# Substitutions in a nanobody designed against a bacterial DUF1579 protein

The target is a bacterial DUF1579 domain-containing protein.

Target sequence: MHDFDFLEGGWTAHQRRLKVRGAASAEWDEFSSQLCSTQYLDGVTNVDEVVFPTKGWAGLTVRAFDIEKRQWSVYWISSRSGKMFPPVVGGFTGDRGEFYGEDEDDGRHVKVRYTWTKLGPDRARWEQAFSYDDRTWEINWTAEFSRAAPTSCVLGRPQLR

Starting nanobody (VHH), numbered sequentially rather than by an antibody scheme: EVQLVESGGGLVQPGGSLRLSCAASGFIISGASMSWVRQAPGKGLEWIGRINSGGTTKYNPSLESLVTISRDNSKNTLYLQMNSLRAEDTATYYCARTYYFSDDGWYTEPDYWGQGTTVTVSS

Predicted complex (target, then binder):
Amino acid sequence: MHDFDFLEGGWTAHQRRLKVRGAASAEWDEFSSQLCSTQYLDGVTNVDEVVFPTKGWAGLTVRAFDIEKRQWSVYWISSRSGKMFPPVVGGFTGDRGEFYGEDEDDGRHVKVRYTWTKLGPDRARWEQAFSYDDRTWEINWTAEFSRAAPTSCVLGRPQLR
Amino acid sequence: EVQLVESGGGLVQPGGSLRLSCAASGFIISGASMSWVRQAPGKGLEWIGRINSGGTTKYNPSLESLVTISRDNSKNTLYLQMNSLRAEDTATYYCARTYYFSDDGWYTEPDYWGQGTTVTVSS
């Protein structure tokens, strides 16, 4: 339940998100984000808020560790919908975390994989991949995190600068 | 480079039918949400409908009985079938590419448009 200790605090990230998916496209959208993460319940739970200033929206991630199963459930809520999505479930092996779930991509059913890579105290990587056939995976969203100053977070919330 | 090229416009008599085509290049249309939009002379843009990546269509309710959107993925081409055409259907017809990201909960604004094809409905 200490797998997300690295994420505590404030971050900026360079985001890349694939425009045309499931088609081996090279068309990426790029934008920045600011994120603040706080641990609760002695590390059993953590919550982050990410804001996308140029996009005009924000998301909230809640992560909860099931002590008996020794696995994380990761929940997402978008400021655009207010809907809590079904979780992705998984955990870490060393510095790499993998989490799996299901979603719908514009009318297409997909399997979802989140991957976290710990790159030291001031750097991290997150990736999303979809599978349309349960065999091949296409990365369609990446975030390269850099640690931000402590003043970037007030009461666990990103301060837009 | 992404391109959208409409074709099939022209002069048609009232009550007639017409099929418009939108040939896409630089991307695979089944990976995007594709829309038809029209603009009558001197008027604003009117959304006709869209076909999403999964192949589900949605139409402007006022046009639903007159139009059908389809695509042929092997030809990378989007179609608009129009029936029972009236003088008020005289317009320039455009295809456009949009995206839906479930994480956002929102369709983006179109990022590419064709140059349009003109349909004139007159006796």

All structures and binding changes described here are computational predictions, not experimental observations.

## p.Ala32Tyr + p.Asn52Tyr + p.Asp103His + p.Trp106Glu

Predicted binding is greatly reduced, and the starting design remains the current lead. In it, binder Ala32 (CDR1) grazes target Asp106 and binder Asn52 (CDR2) rests against it. CDR3 Asp103 lies against target Trp76 and Trp141, and CDR3 Trp106 against target Arg80. Two added tyrosines may crowd target Asp106, but the variant yields no reliable complex in which to check this.

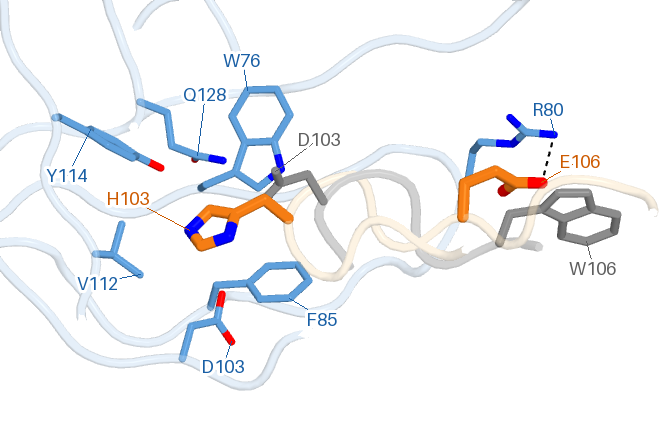
Binder p.Asp103His + p.Trp106Glu near target Trp76, Arg80 and Phe85, with old side chains gray, new ones orange and target residues blue. Dashes in these pictures mark polar contacts in a single prediction; some don't hold up in repeat predictions, and the text doesn't count them.

## p.Ala32Val + p.Phe101Tyr

Predicted binding is essentially unchanged, and neither substitution is kept. CDR1 Val32 reaches target Val20, while CDR3 Tyr101 lies against target Arg17 and Arg21 just as phenylalanine does. Binder Asp103 gains a salt bridge to target Arg17 but loses its backbone hydrogen bond to target Ser78, and binder Phe27 and Ser102 also give up contacts. Gains and losses appear to cancel.

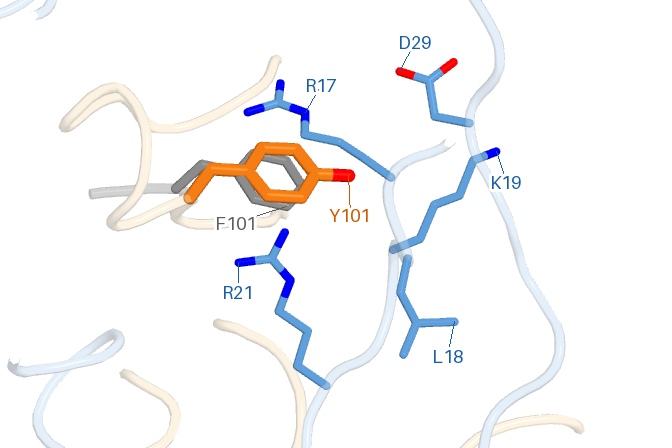
Binder p.Phe101Tyr with target Arg17, Leu18 and Arg21.

## p.Gly31Ala + p.Ser53Ala + p.Ser102Arg + p.Asp104Glu

This variant is a better predicted binder and becomes the current lead. In CDR3, Arg102 replaces serine's hydrogen bond to target Asp103 with a salt bridge and extends to target Phe85. Binder Glu104 preserves the salt bridge to target Arg17 and the contact with target Trp57.

CDR2 Ala53 loses the hydroxyl's bond to target Asp106 but retains the backbone bonds, while CDR1 Ala31 stays peripheral. A long, positive side chain facing a target carboxylate is a plausible source of the gain, although no substitution is isolated.

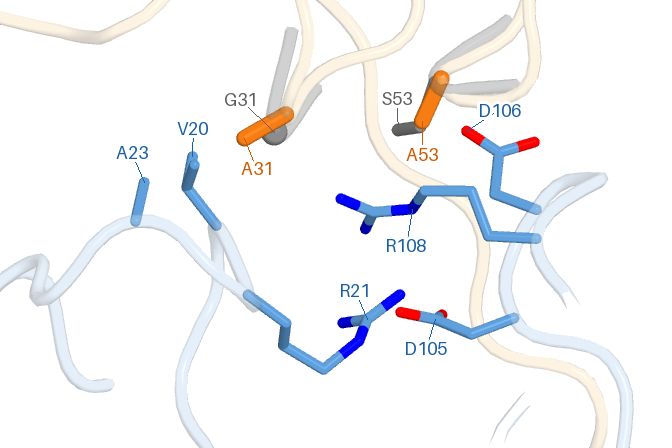
Binder p.Ser53Ala + p.Gly31Ala with target Val20, Arg21, Asp106 and Arg108.

## p.Gly54Gln + p.Tyr107Arg

The pair brings a large predicted loss and is discarded. CDR2 Gln54 touches target Arg108, but the main-chain pairing of binder residues 53 and 54 with target Asp106 disappears. CDR3 Arg107 finds no stable partner, whereas tyrosine hydrogen-bonds to that same aspartate. Glycine may permit a backbone shape that glutamine disfavors, and adding a positive charge does not guarantee a salt bridge.

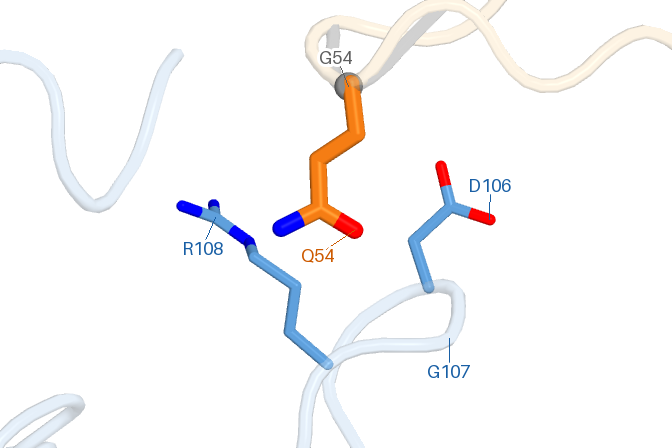
Binder p.Gly54Gln with target Asp106, Gly107 and Arg108, the old binder superimposed on the new pose.

## p.Phe101Met + p.Arg102Ile + p.Asp103Ile + p.Trp106Asp

These CDR3 substitutions are predicted to diminish binding and are not retained. Binder Met101 only brushes target Arg17, against which the ring had packed. Binder Ile102 cannot form the salt bridge to target Asp103, and binder Ile103 loses the side-chain hydrogen bond to target Trp76. A new salt bridge from binder Asp106 to target Arg80 apparently fails to compensate.

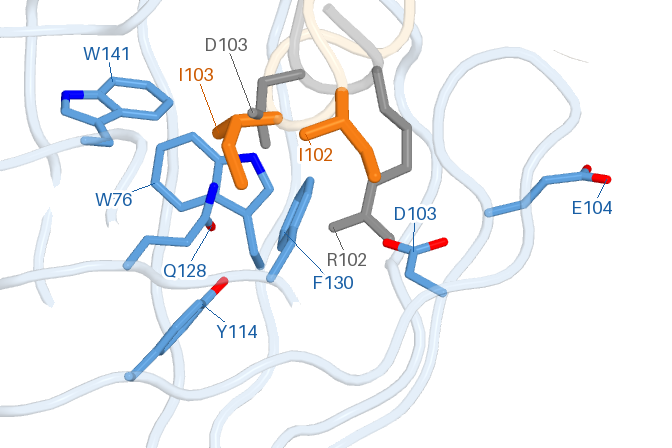
Binder p.Asp103Ile + p.Arg102Ile with target Trp76, Asp103, Phe130 and Trp141.

## p.Ala32His + p.Phe101Glu

The variant is far inferior by the score, so the current lead stands. Histidine adds bulk where CDR1 Ala32 skims target Asp106, and glutamate removes the CDR3 ring lying against target Arg17 and Arg21. An acid might seem suited to two arginines, but their flat guanidinium groups also pack well against aromatic rings. Without a dependable pose, neither substitution can be singled out.

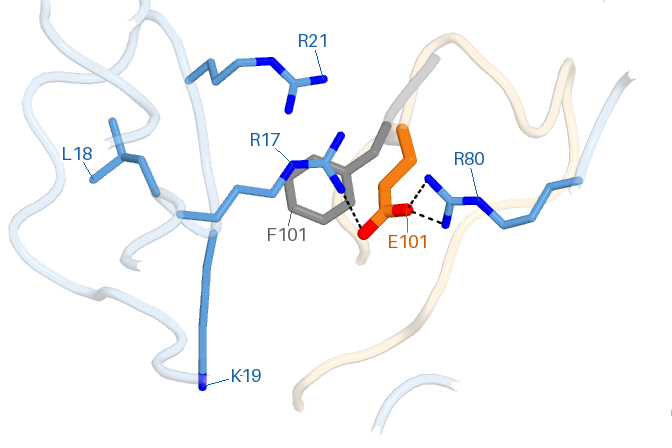
Binder p.Phe101Glu with target Arg17, Arg21 and Arg80.

## p.Ala31Phe + p.Asn52Arg

Predicted binding is reduced, and both substitutions are dropped. CDR1 Phe31 rests on target Gly22 and Ala23, a closer contact than alanine makes, and CDR2 Arg52 adds a salt bridge to target Glu104. However, binder Ile28 leaves target Ala23, and binder Tyr107 stops packing against target Asp106. The larger side chains may gain their contacts at their neighbors' expense.

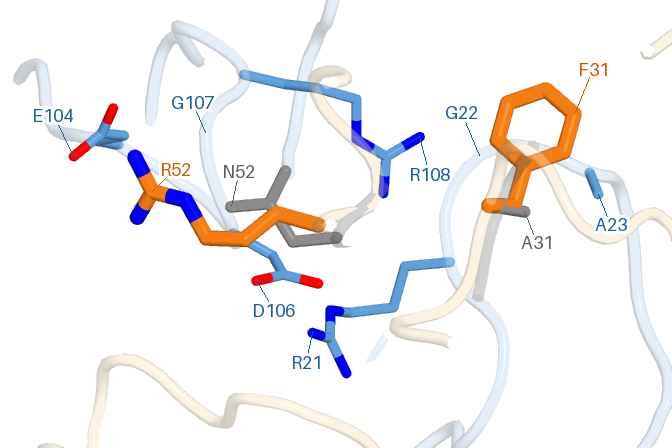
Binder p.Ala31Phe + p.Asn52Arg with target Gly22, Ala23, Glu104 and Asp106.

## p.Phe101Tyr + p.Asp103Asn

This CDR3 pair is predicted to boost binding, and the variant becomes the current lead. Binder Tyr101 keeps the ring against target Arg17 and Arg21 and adds hydrogen bonds to the backbone of target Leu18 and Asn140. Binder Asn103 stays against target Trp141 and bonds to target Gln128, giving up packing with target Trp57 and Trp76. The tyrosine hydroxyl may help, but it brings no net gain alongside p.Ala32Val, so any benefit seems to depend on context.

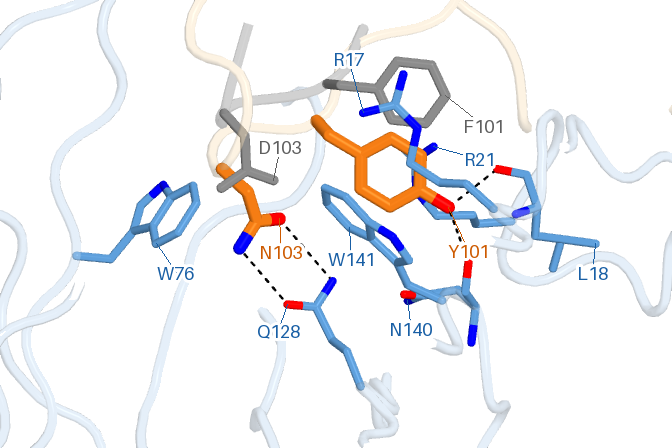
Binder p.Asp103Asn + p.Phe101Tyr with target Arg17, Leu18, Gln128 and Asn140.

## p.Ala31Ile + p.Ala32Val + p.Tyr99Arg + p.Asn103Asp

The result is a poorer predicted binder, which is set aside. CDR3 Arg99 loses tyrosine's hydrogen bond to target Asp29 and most of its contact with target Lys19, possibly through charge repulsion. Binder Arg97 also loses its salt bridge to target Glu27. In CDR1, Ile31 takes over target Ala23 from binder Ile28, while Val32 remains marginal. Salt bridges from binder Asp103 to target Arg17 and Arg21 seem insufficient to offset the losses.

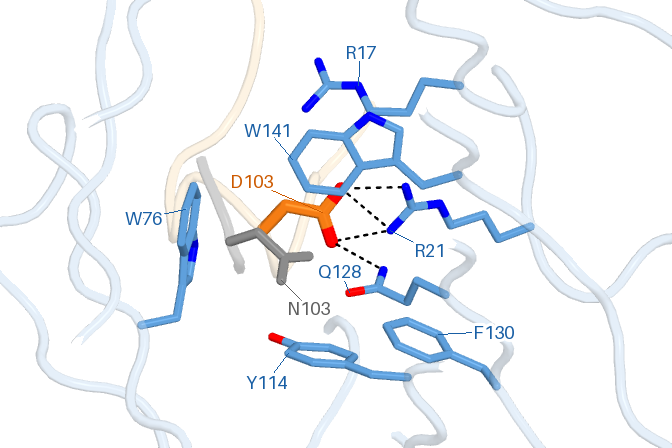
Binder p.Asn103Asp with target Arg17, Arg21, Trp76 and Gln128.

## p.Asn103Asp + p.Thr108Ser

The variant is about level by the score, leaving the current lead in place. CDR3 Asp103 exchanges asparagine's contacts with target Gln128 and Trp141 for a salt bridge to target Arg17 and packing against target Trp57, Trp76 and Phe85. Binder Thr108 scarcely reaches the target, and serine makes no lasting contact. Aspartate and asparagine therefore appear roughly interchangeable at binder position 103.

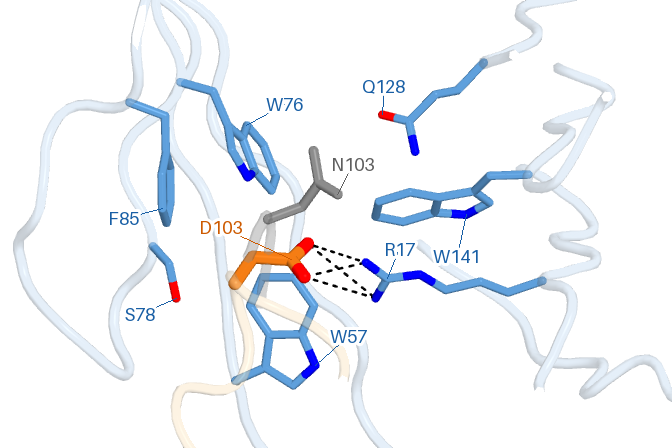
Binder p.Asn103Asp with target Arg17, Trp57, Trp76 and Phe85.

## p.Asn52Glu + p.Arg97Lys + p.Tyr100Met + p.Asp111Pro

Predicted binding is sharply reduced, and the set is rejected. In the current lead, CDR3 Arg97 and Asp111 form salt bridges with target Glu27 and Lys19, respectively, and binder Tyr100 makes a backbone hydrogen bond to target Arg21. Proline removes one of those charges, while CDR2 Glu52 would place an acid beside target Asp106. Either could be costly, but no credible pose emerges to distinguish the causes.

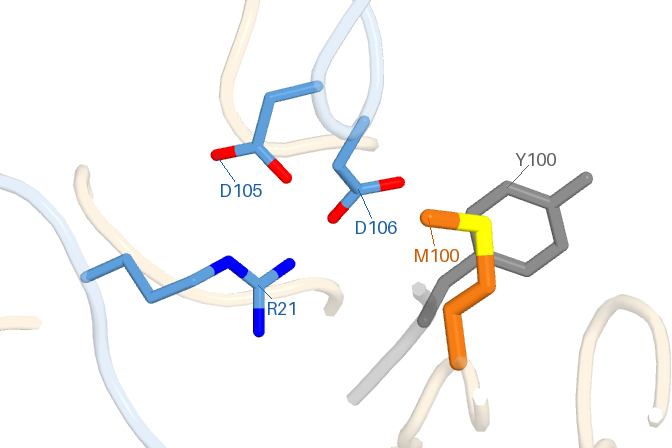
Binder p.Tyr100Met with target Arg21, Asp105 and Asp106, the variant superimposed on the earlier design's pose.

## p.Ala31Ile + p.Tyr107Lys

This is a much poorer predicted binder and is not carried forward. Isoleucine enlarges a peripheral CDR1 residue, and lysine removes the CDR3 hydroxyl that bonds to target Asp106. The variant cannot be placed reliably on the target. Because binder Ile31 is compatible with a defined pose in an earlier variant, losing the tyrosine is the likelier cause, though this is unproven.

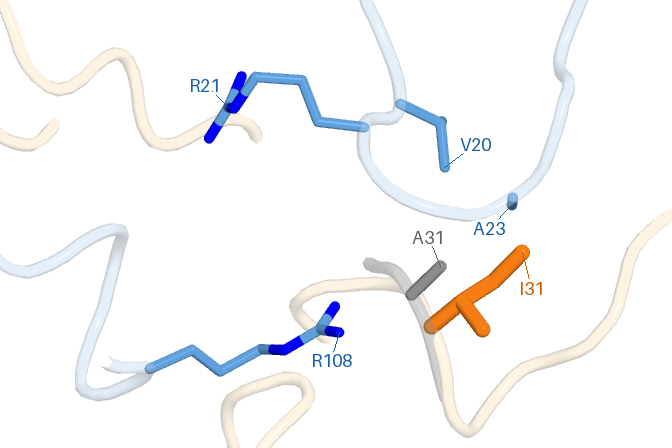
Binder p.Ala31Ile with target Val20, Arg21, Ala23 and Arg108.

## p.Ala31Leu + p.Arg97Lys + p.Tyr100Thr + p.Asn103Gly

A large predicted loss leaves the current lead unchanged. Besides enlarging CDR1 residue 31, the set alters the CDR3 residues that engage target Glu27, Arg21 and Trp141. Glycine removes the side chain that bonds to target Gln128 and may loosen the binder loop. No trustworthy complex is obtained, so contacts cannot establish the reason.

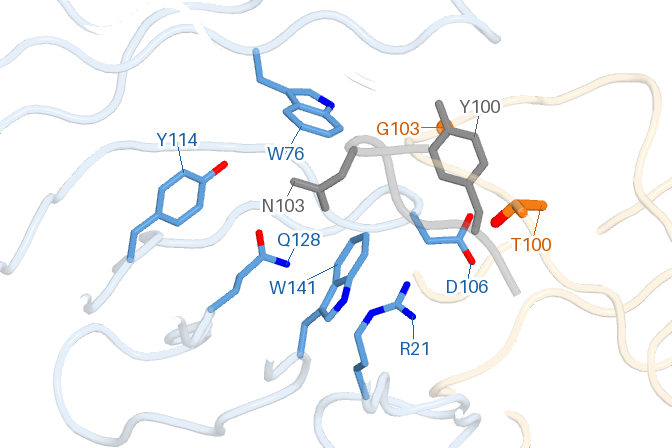
Binder p.Asn103Gly + p.Tyr100Thr with target Arg21, Trp76, Gln128 and Trp141, the variant superimposed on the earlier design's pose.

## p.Ile28Pro + p.Tyr99Ile + p.Tyr101Asp + p.Asn103Asp

The combination is inferior by the score and is not adopted. CDR1 Pro28 maintains contact with target Ala23, but CDR3 Ile99 only grazes target Lys19. Binder Asp101 and Asp103 both form salt bridges with target Arg17, while the broad packing and hydrogen bonds of binder Tyr101 vanish. As with glutamate earlier, charge seems a poor replacement for a ring at binder position 101.

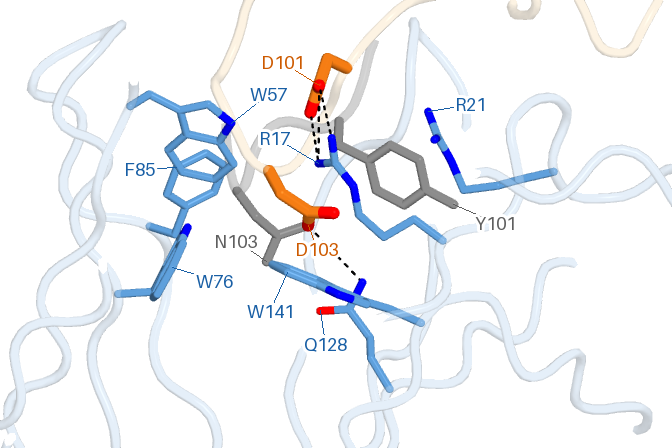
Binder p.Asn103Asp + p.Tyr101Asp with target Arg17, Arg21, Trp76 and Trp141.

## p.Ser30Val + p.Asn52Phe

These substitutions are predicted to diminish binding, and neither is kept. CDR1 Val30 loses serine's faint contact with target Arg108. CDR2 Phe52 still lies against target Asp106, but a nonpolar ring is probably a less suitable neighbor for a carboxylate than an amide is. In CDR3, Tyr99 and Tyr101 lose hydrogen bonds to target Asp29 and Asn140, respectively, suggesting a shifted fit.

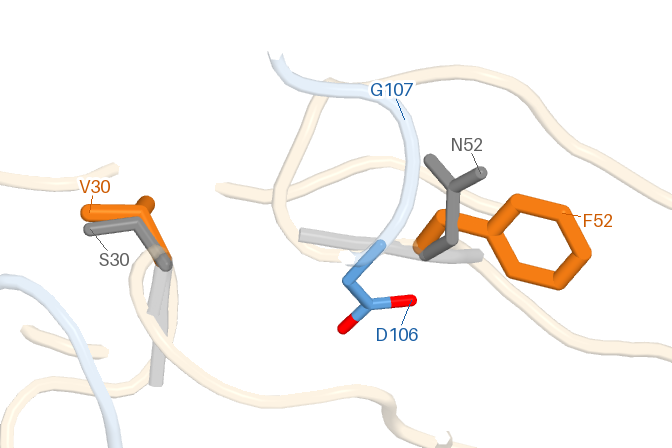
Binder p.Asn52Phe + p.Ser30Val with target Asp106 and Gly107.

## p.Tyr99Ile + p.Asn103Asp

Predicted binding is improved, making this variant the current lead. CDR3 Ile99 keeps the packing against target Lys19 without tyrosine's bond to target Asp29. Binder Asp103 trades the bond to target Gln128 for a salt bridge to target Arg17, and engages target Trp57, Trp76 and Ser78. Binder Ser33 and Tyr100 gain contacts with target Asp106. Since p.Asn103Asp is neutral alongside p.Thr108Ser, isoleucine or the combination may supply the gain, although isoleucine's own contacts do not explain it.

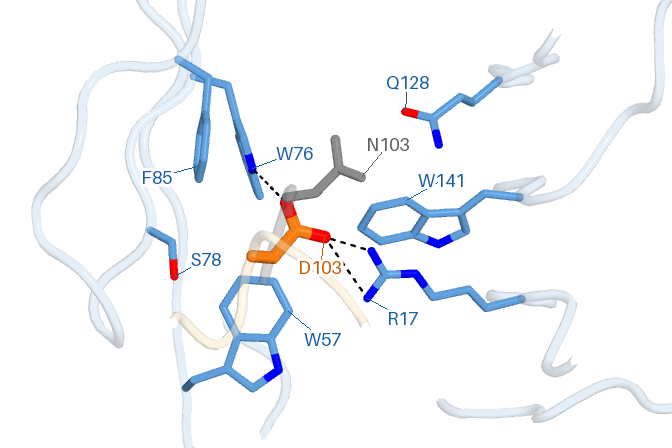
Binder p.Asn103Asp with target Arg17, Trp57, Trp76 and Ser78.

## p.Phe27Tyr + p.Gly54Tyr

Predicted binding is greatly reduced, and the current lead is retained. CDR1 residue 27 remains marginal with either ring. CDR2 Tyr54 lies against target Asp106 and Arg108, but binder residues 53 and 54 lose their main-chain pairing with that aspartate. The same loss accompanies p.Gly54Gln, suggesting that added side-chain contact cannot replace the close approach glycine allows.

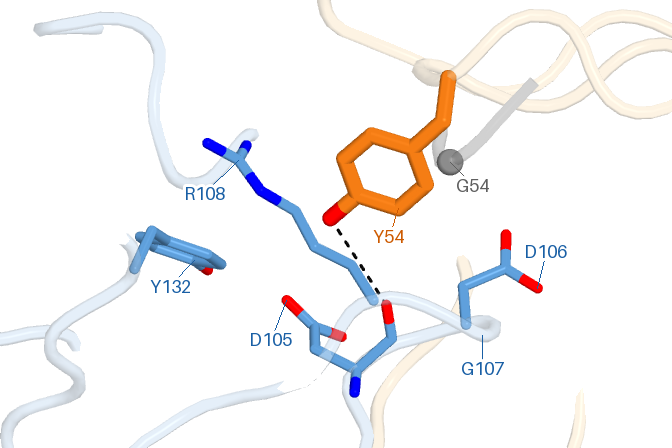
Binder p.Gly54Tyr with target Asp106, Gly107 and Arg108.

## p.Gly31Ala + p.Ser53Ala + p.Tyr99Ile + p.Phe101Tyr + p.Ser102Arg + p.Asp104Glu

These net substitutions define the best design, in which binder residue 103 has returned to aspartate. It is a far better predicted binder than the starting nanobody, and its interface is modelled with confidence.

Final sequence: EVQLVESGGGLVQPGGSLRLSCAASGFIISAASMSWVRQAPGKGLEWIGRINAGGTTKYNPSLESLVTISRDNSKNTLYLQMNSLRAEDTATYYCARTIYYRDEGWYTEPDYWGQGTTVTVSS

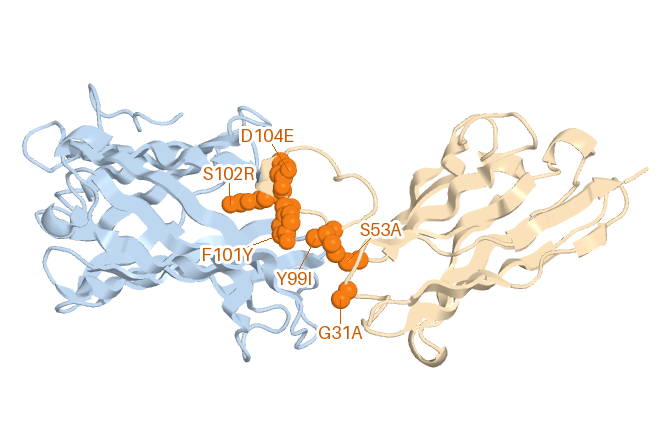
The final complex, with the target pale blue, the binder pale orange and side chains that differ from the start as orange spheres.

## What the predictions favor against this target

The predictions favor a close fit around the loop residue Asp106 of the target. Binder Ala53 and Gly54 hold it through main-chain hydrogen bonds, supported by binder Ser33, Asn52 and Tyr100. Every variant replacing binder Gly54 or Tyr107 shows a large predicted loss, and every one replacing binder Asn52 also falls behind, although each carries other substitutions.

CDR3 supplies most of the remaining interface. The favored binder has an aromatic ring at 101 against target Arg17 and Arg21, with tyrosine also bonding to the backbone of target Leu18. It has arginine at 102 for target Asp103 and Phe85, and aspartate or asparagine at 103 beside target Trp76. Binder Glu104 rests on target Trp57 and pairs with target Arg80 in the final model. Binder Arg97 pairs with target Glu27, and an uncharged side chain such as binder Ile99 suits target Lys19.

The predictions disfavor variants with an acid or methionine at binder position 101, arginine at 99, or bulky side chains at 31, 32, 52 and 54. Bulk at 31 can cost binder Ile28 its contact with target Ala23. New salt bridges do not appear to make up for lost aromatic packing or broken main-chain pairing with the target loop.